The binder covers a patch of the bacterial cell division protein SepF made of one face of a helix, the loop that follows it, and the strands alongside. Hydrophobic side chains lie in the middle of this surface, with charged ones around them. The binder is a nanobody that reaches the patch with all three CDR loops.

Target sequence: MDRQMYSAASSDNMRPRIVICAPDRLEQTEDIVDQLQSGSSVLLNLGTSRRDIARRLLDFIAGVAYHNDNQVRRVAPSAYLILPYDAEVEADGYDDRYCG

Starting nanobody: EVQLVESGGGLVQPGGSLRLSCAASGRTLSRLNVAWFRQAPGQEREFVAGISFVEDEPLYADSVRGRFTNSRDNSKNTLYLQMNSLRAEDTAVYYCAASFRFDLDGKLREEDMHYWGQGTLVTVSS

Predicted starting complex, target first:
């Protein structure tokens, strides 16, 4: 029944963690919130969920991210990268700069 | 709590220009989707221009593209709408709105907005 359950980040390593979540049910929201509250970054992939479920999931996560002052970027039409407020981010698309 | 206050509306001749301002308090606009909507008498409120929080590029309704410029000044926490080449059909009450809802498809919809200003009237008339 749980399609996209991931282990919580391990604090033993003291390494930043990025968790890839592809939820398709509203109850999976709690795991995503737990990851964000533990300081993990989340790549939220909504590409396999129904639009109505994706909307509701995203609304809940948006409220949490707004409260936490998370950095948020849409990285693909159905995918969002949610980062801690102090994460360093480099973005493609500046006129003067290119990846690479 | 976010509060939005529009100003700059008034009477202007066809072909003229007007700049609307939306001053925000309570939270910086850089963490919000921000948009202008307008409502002409007897019409439904319609999207005019906006800036998505999660994207860089401004969005425009086709009816205003090339004539209106939407911009945000983060140091003053203010959203602006520069309206050029005004036409009679631009006559409406203009509303500033903001939302922390992530746009799924790049569209900023009226029903998704969490915060609204009181509106400012723009009349384009000879």
């Amino acid at each position: 029944m749980d399609r996209q359950m991931y282990s919580a980040a391990s604090s033993d390593n003291m390494r930043p963690r990025i968790v890839i979540c592809a939820p398709d049910r509203l109850e999976q929201t709690e795991d995503i919130v737990d990851q964000l509250q533990s300081g993990s970054s989340v790549l939220l992939n909504l590409g396999t969920s129904r639009r109505d479920i994706a909307r509701r999931l995203l609304d809940f996560i948006a409220g949490v991210a707004y409260h936490n002052d998370n950095q948020v970027r849409r990285v693909a039409p159905s995918a969002y990268l949610i980062l801690p407020y102090d994460a360093e981010v480099e973005a493609d698309g500046y006129d003067d700069r290119y990846c690479g | 709590e976010v509060q939005l206050v529009e100003s700059g509306g008034g009477l202007v001749q066809p072909g003229g220009s007007l700049r609307l301002s939306c001053a925000a308090s309570g939270r910086t606009l850089s963490r919000l989707n921000v948009a202008w909507f307008r409502q002409a008498p007897g019409q439904e409120r319609e999207f005019v221009a906006g800036i998505s929080f999660v994207e860089d590029e401004p969005l425009y309704a086709d009816s205003v593209r090339g004539r209106f410029t939407n911009s945000r000044d983060n140091s003053k926490n203010t959203l602006y709408l520069q309206m050029n080449s005004l036409r009679a059909e631009d006559t409406a009450v203009y509303y500033c709105a903001a939302s922390f809802r992530f746009d799924l498809d790049g569209k900023l919809r009226e029903e998704d907005m969490h915060y609204w200003g009181q509106g400012t009237l723009v009349t384009v008339s000879s």

Residues are numbered sequentially along each chain, not by an antibody scheme. All structures and binding outcomes here come from computation, not measurement. Each candidate is built from, and compared with, the best design so far, called the incumbent.

## Candidate 1: R31I and E55G

With R31I in CDR1 and E55G in CDR2, predicted affinity falls. In the incumbent, R31 forms a salt bridge with the target's D69, and E55 packs and pairs with the target's R74. The mutations remove both charges, and the candidate has no reliable pose. Either loss could be responsible, and neither mutation is kept.

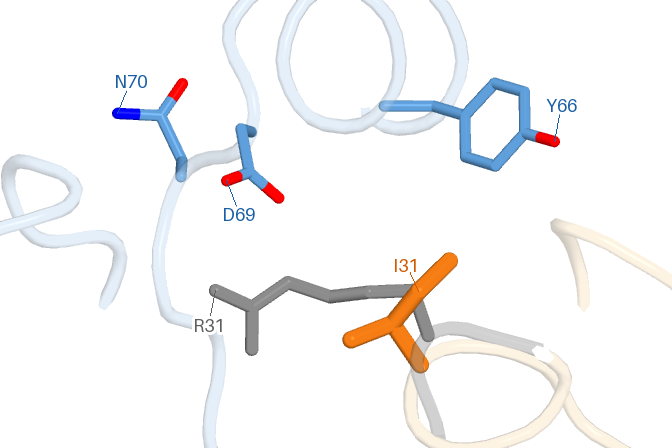
R31I, laid onto the incumbent's pose near target Y66, D69 and N70, with the old side chain gray, the new one orange and target residues blue. Throughout, dashed lines are the polar contacts of just the one model drawn; the text counts only contacts that most of the models share.

## Candidate 2: V54I

V54I, in CDR2, leaves predicted affinity about the same. Valine packs against the target's strand residues V72 and R74, while the longer isoleucine touches R74 and Y80. This looks like an even trade of neighbors, and the incumbent stays.

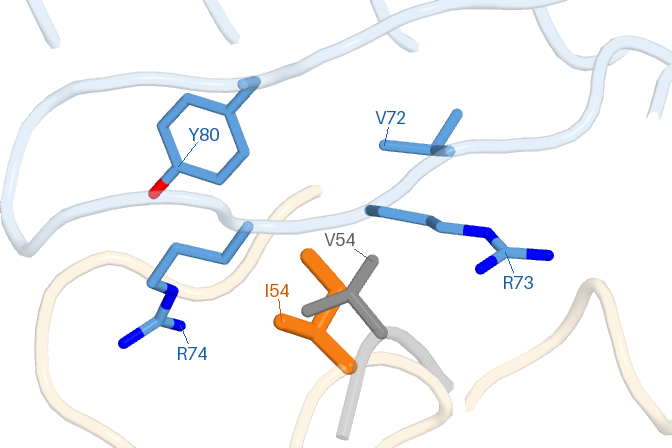
V54I beside target V72, R73, R74 and Y80.

## Candidate 3: R27N

The CDR1 mutation R27N is computed to be unfavorable. Arginine lies against the target's Y66, hydrogen-bonds to its side chain and backbone, and forms a salt bridge with target D69. Asparagine can hydrogen-bond but lacks the reach and charge, which may be why no dependable pose emerges. R27 stays.

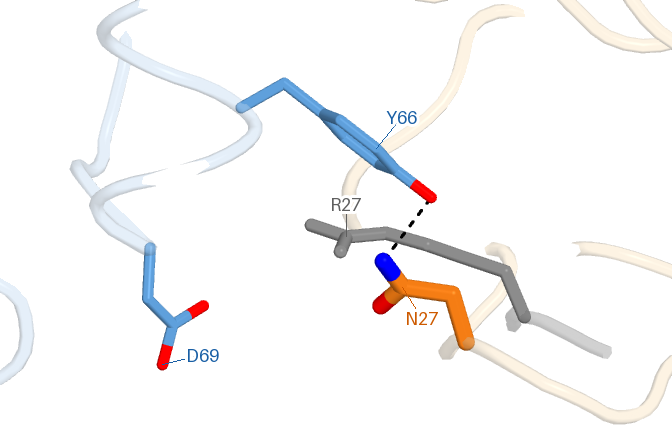
R27N beside target Y66 and D69.

## Candidate 4: R27S

Predicted affinity also decreases with R27S, and the mutation is dropped. Serine is shorter still, and the binder's placement is again uncertain. The two replacements suggest that polarity alone cannot stand in for a long cation spanning the target's Y66 and D69.

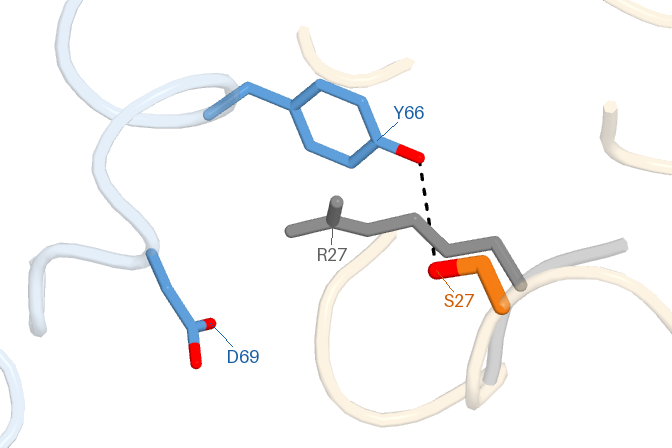
R27S beside target Y66 and D69.

## Candidate 5: F100W

F100W, in CDR3, makes no clear difference to predicted affinity. Phenylalanine rests on the target helix at G63 and Y66, where glycine's lack of a side chain leaves room for a ring. Tryptophan covers the same residues and extends to A62. The site appears to accept either aromatic, and the incumbent is unchanged.

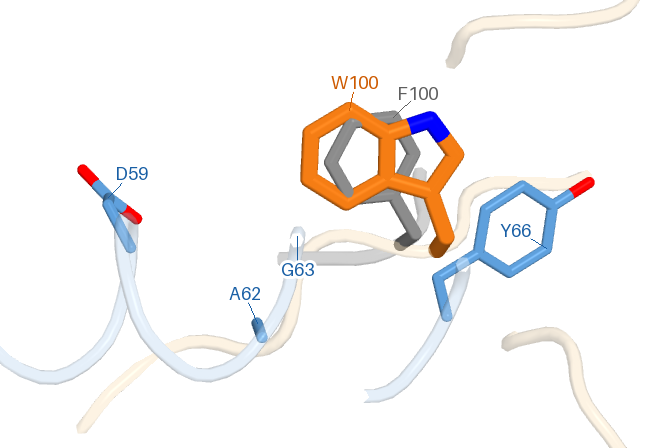
F100W beside target D59, A62, G63 and Y66.

## Candidate 6: F102Y

When CDR3 takes F102Y, predicted affinity falls. Phenylalanine sits between helix and strands, among the target's L58, A62, V72 and Y80, with a backbone hydrogen bond to target R55. Tyrosine gives no trustworthy pose. Its hydroxyl probably finds too little room, or no polar partner, in this hydrophobic pocket, so F102 remains.

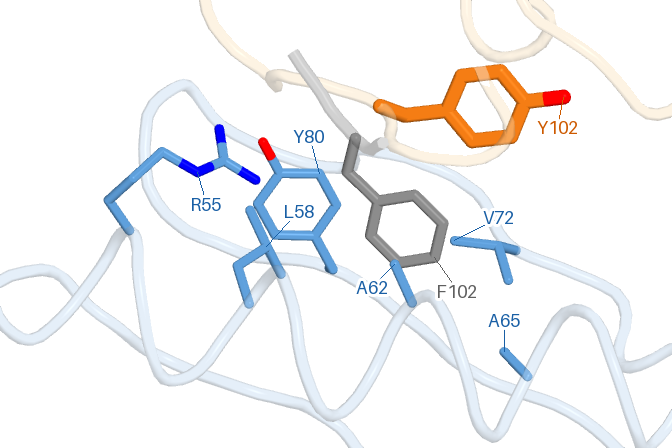
F102Y, laid onto the incumbent's pose among target R55, L58, A62, A65, V72 and Y80.

## Candidate 7: R27S and R101G

Combining R27S with the CDR3 mutation R101G is computed to be unfavorable. The binder's R101 packs on the target's R55 and D59, forming a salt bridge with D59 but sitting near the like charge of R55. The candidate has no convincing pose and is discarded. Since R27S does the same alone, we cannot tell what R101G contributes.

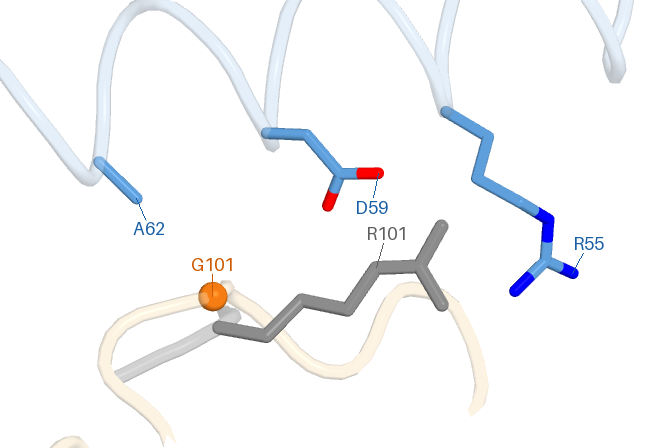
R101G beside target R55, D59 and A62.

## Candidate 8: D103Q

D103Q, in CDR3, decreases predicted affinity. The aspartate's only contact is a backbone hydrogen bond to the target's Y80, which glutamine could also make, so the contacts do not explain why the pose becomes uncertain. The negative charge may help near the target's arginines, or help shape the loop. D103 is retained.

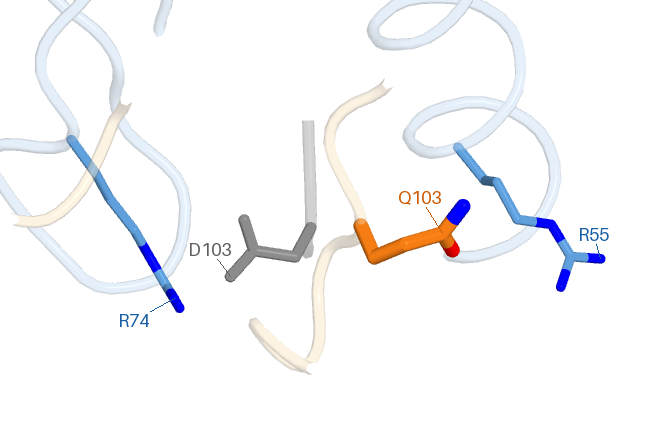
D103Q beside target R55 and R74.

## Candidate 9: E55D and F100W

With E55D and F100W together, predicted affinity rises. The shorter acid keeps the packing and salt bridge with the target's R74, and tryptophan again adds target A62. Elsewhere, the binder's D103 gains a salt bridge with target R55, while its F102 loses the backbone hydrogen bond to that arginine and its R109 brings a like charge close to it. F100W alone was neutral, so the gain probably comes from E55D or from the combination. This candidate becomes the incumbent.

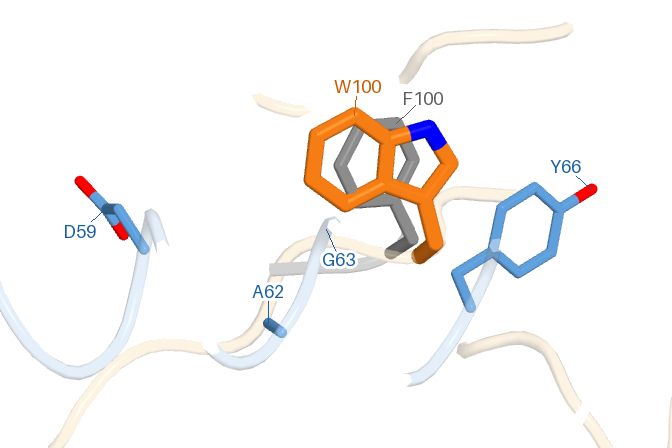
F100W beside target D59, A62, G63 and Y66.

## Candidate 10: R31Q

Predicted affinity falls with R31Q. In the new incumbent, R31 forms a salt bridge with the target's D69 and hydrogen-bonds to the backbone of D69 and N70. Glutamine only grazes target Y66 and D69, and new packing between binder R101 and target R55 does not compensate. This target loop seems to need a long, positive partner, consistent with the candidate containing R31I. R31 stays.

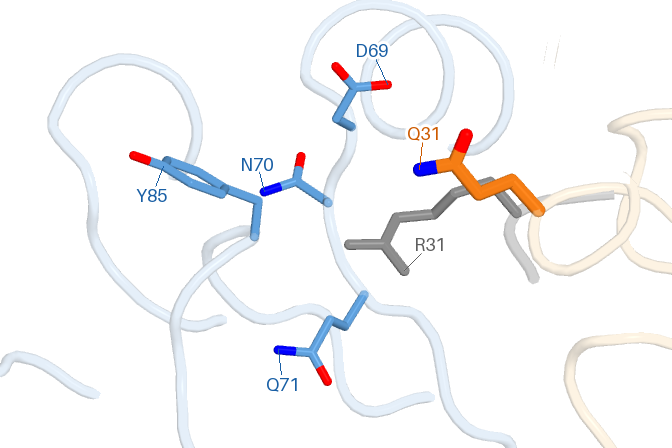
R31Q beside target D69, N70, Q71 and Y85.

## Candidate 11: F53A and L104P

Pairing F53A in CDR2 with L104P in CDR3 leaves predicted affinity essentially level. Alanine gives up most of the ring's contact with the target's V72. Proline keeps leucine's packing on target R55 and L58 and its backbone hydrogen bond to R74, but loses target A54. The binder's F102 also loses contact with target Y80. The lost packing seems to matter little, unless the two mutations offset each other. Neither is carried forward.

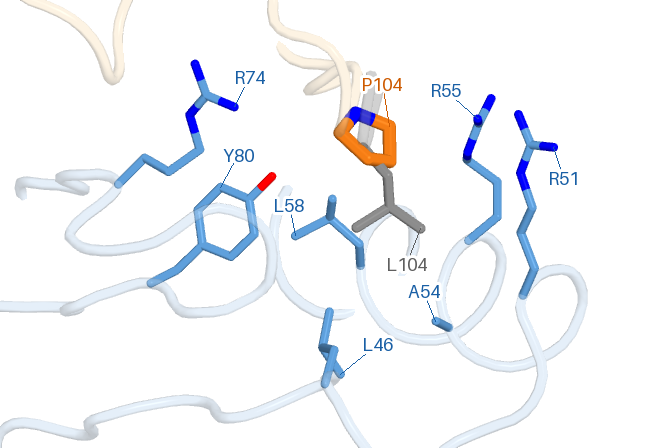
L104P among target L46, R51, A54, R55, L58, R74 and Y80.

## Candidate 12: F53Y

F53Y is computed to be favorable and joins the incumbent. The ring still packs on the target's V72, and the residue now hydrogen-bonds to the backbone of target N70 and V72. The added hydroxyl is the likely cause. The same substitution lowered predicted affinity at binder position 102, which suggests that a hydroxyl pays only where a polar partner is within reach.

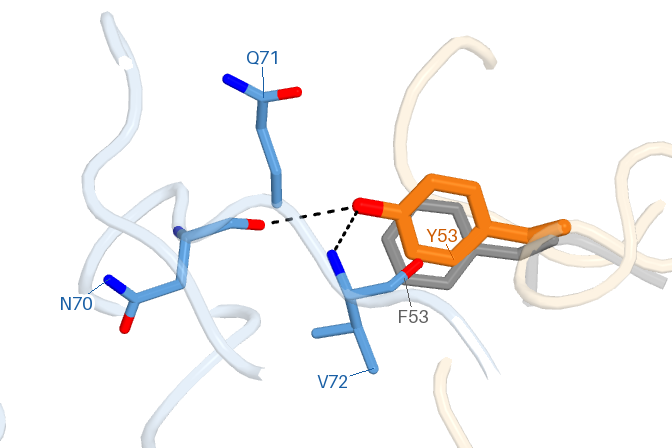
F53Y beside target N70, Q71 and V72.

## Candidate 13: V54I

On this incumbent, V54I increases predicted affinity and is kept. Valine now packs on the target's V72, R73 and R74 and shares a backbone-to-backbone hydrogen bond with R74. Isoleucine preserves all of this and adds target Y80, whereas in candidate 2 it gained Y80 at the expense of V72. The intervening mutations may have seated CDR2 so that the extra carbon adds contact without displacing any.

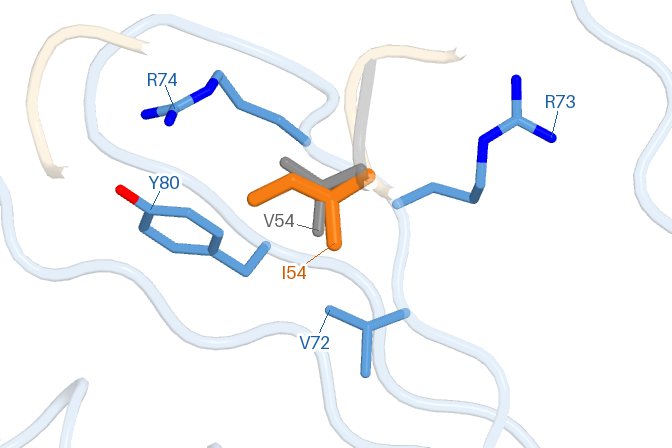
V54I beside target V72, R73, R74 and Y80.

## Candidate 14: D105L

With D105L in CDR3, predicted affinity falls sharply. Aspartate forms a salt bridge with the target's R51, which leucine hardly reaches. The binder's L104 also loses its packing on R51, and its I54 loses target R73. The charge pair probably secures this end of the interface, which a hydrophobic side chain cannot do. D105 remains.

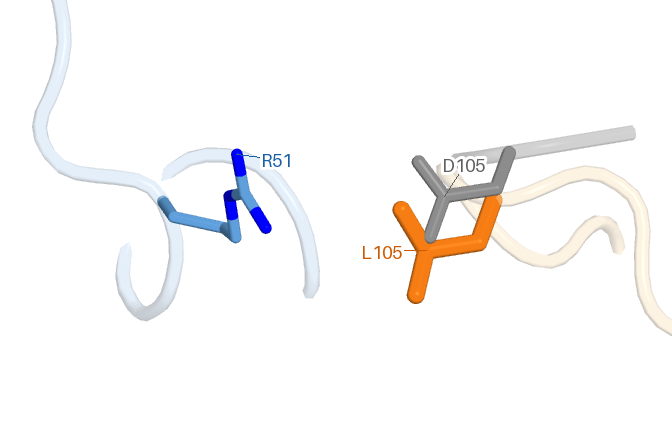
D105L beside target R51.

## Candidate 15: L29I

Predicted affinity holds steady after L29I in CDR1. Neither leucine nor isoleucine makes lasting contact with the target, so this conservative swap has little to act on. The incumbent stands.

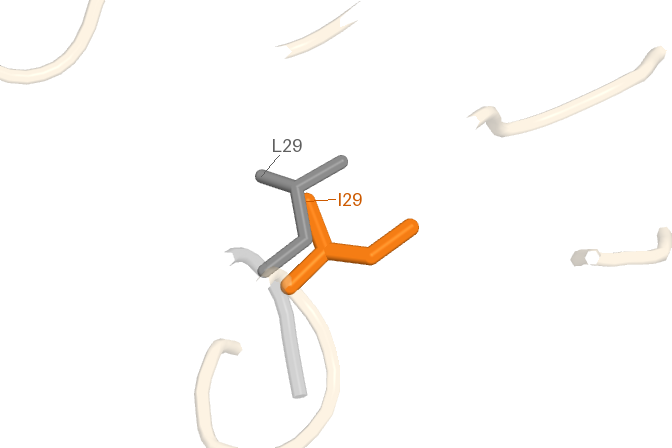
L29I, with no target residue close enough to be drawn.

## Candidate 16: D55E

D55E restores the starting glutamate, and predicted affinity decreases steeply. The salt bridge with the target's R74 survives, but the packing on it goes, as do binder I54's backbone hydrogen bond to R74 and binder D105's salt bridge with target R51. The binder's R101 and F102 regain contacts with target R55, without making up the loss. One extra methylene appears to shift how the binder sits, supporting a role for E55D in candidate 9. D55 stays.

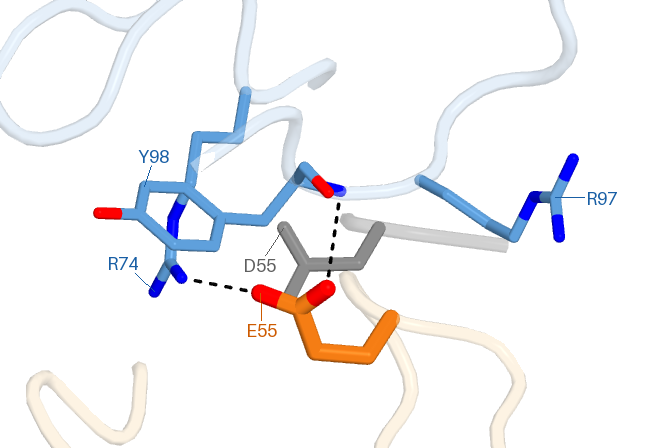
D55E beside target R74, R97 and Y98.

## The resulting design

The best design is candidate 13, carrying F53Y, I54 in place of valine, E55D and F100W. Its predicted affinity is far above that of the starting nanobody, although the modelled interface is only moderately confident.

Final nanobody: EVQLVESGGGLVQPGGSLRLSCAASGRTLSRLNVAWFRQAPGQEREFVAGISYIDDEPLYADSVRGRFTNSRDNSKNTLYLQMNSLRAEDTAVYYCAASWRFDLDGKLREEDMHYWGQGTLVTVSS

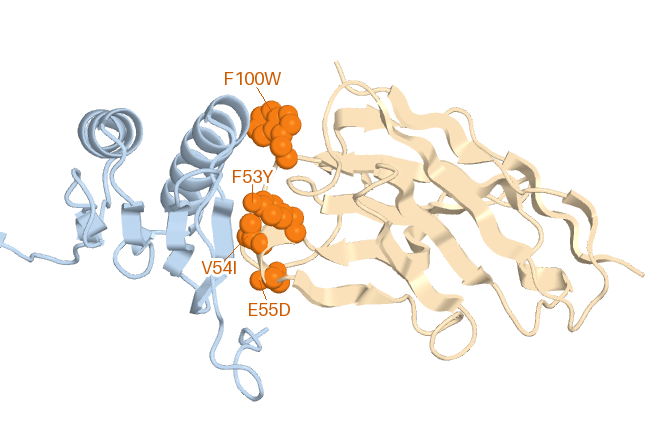
The whole final complex, with the target pale blue, the binder pale orange and the side chains that differ from the start as orange spheres.

## What this target wants

The predictions favor a hydrophobic center flanked by matched charges. At the center, binder position 102 suits phenylalanine, packed against the target's L58, A62 and V72. Position 100 takes a large aromatic over target G63 and Y66, with no clear advantage for tryptophan by itself.

Around the target's Y66 and D69, the predictions favor arginines at binder positions 27 and 31. On the basic side they favor aspartates: at 55 facing target R74, at 105 facing target R51, and at 103 for less certain reasons. Along the target strand, tyrosine at binder position 53 supplies hydrogen bonding to the backbone, and isoleucine at 54 adds packing once the surrounding mutations are in place.

The changes to avoid, by these predictions, are neutralizing those charges, lengthening the acid at binder position 55, and putting a hydroxyl into the pocket that holds the binder's F102.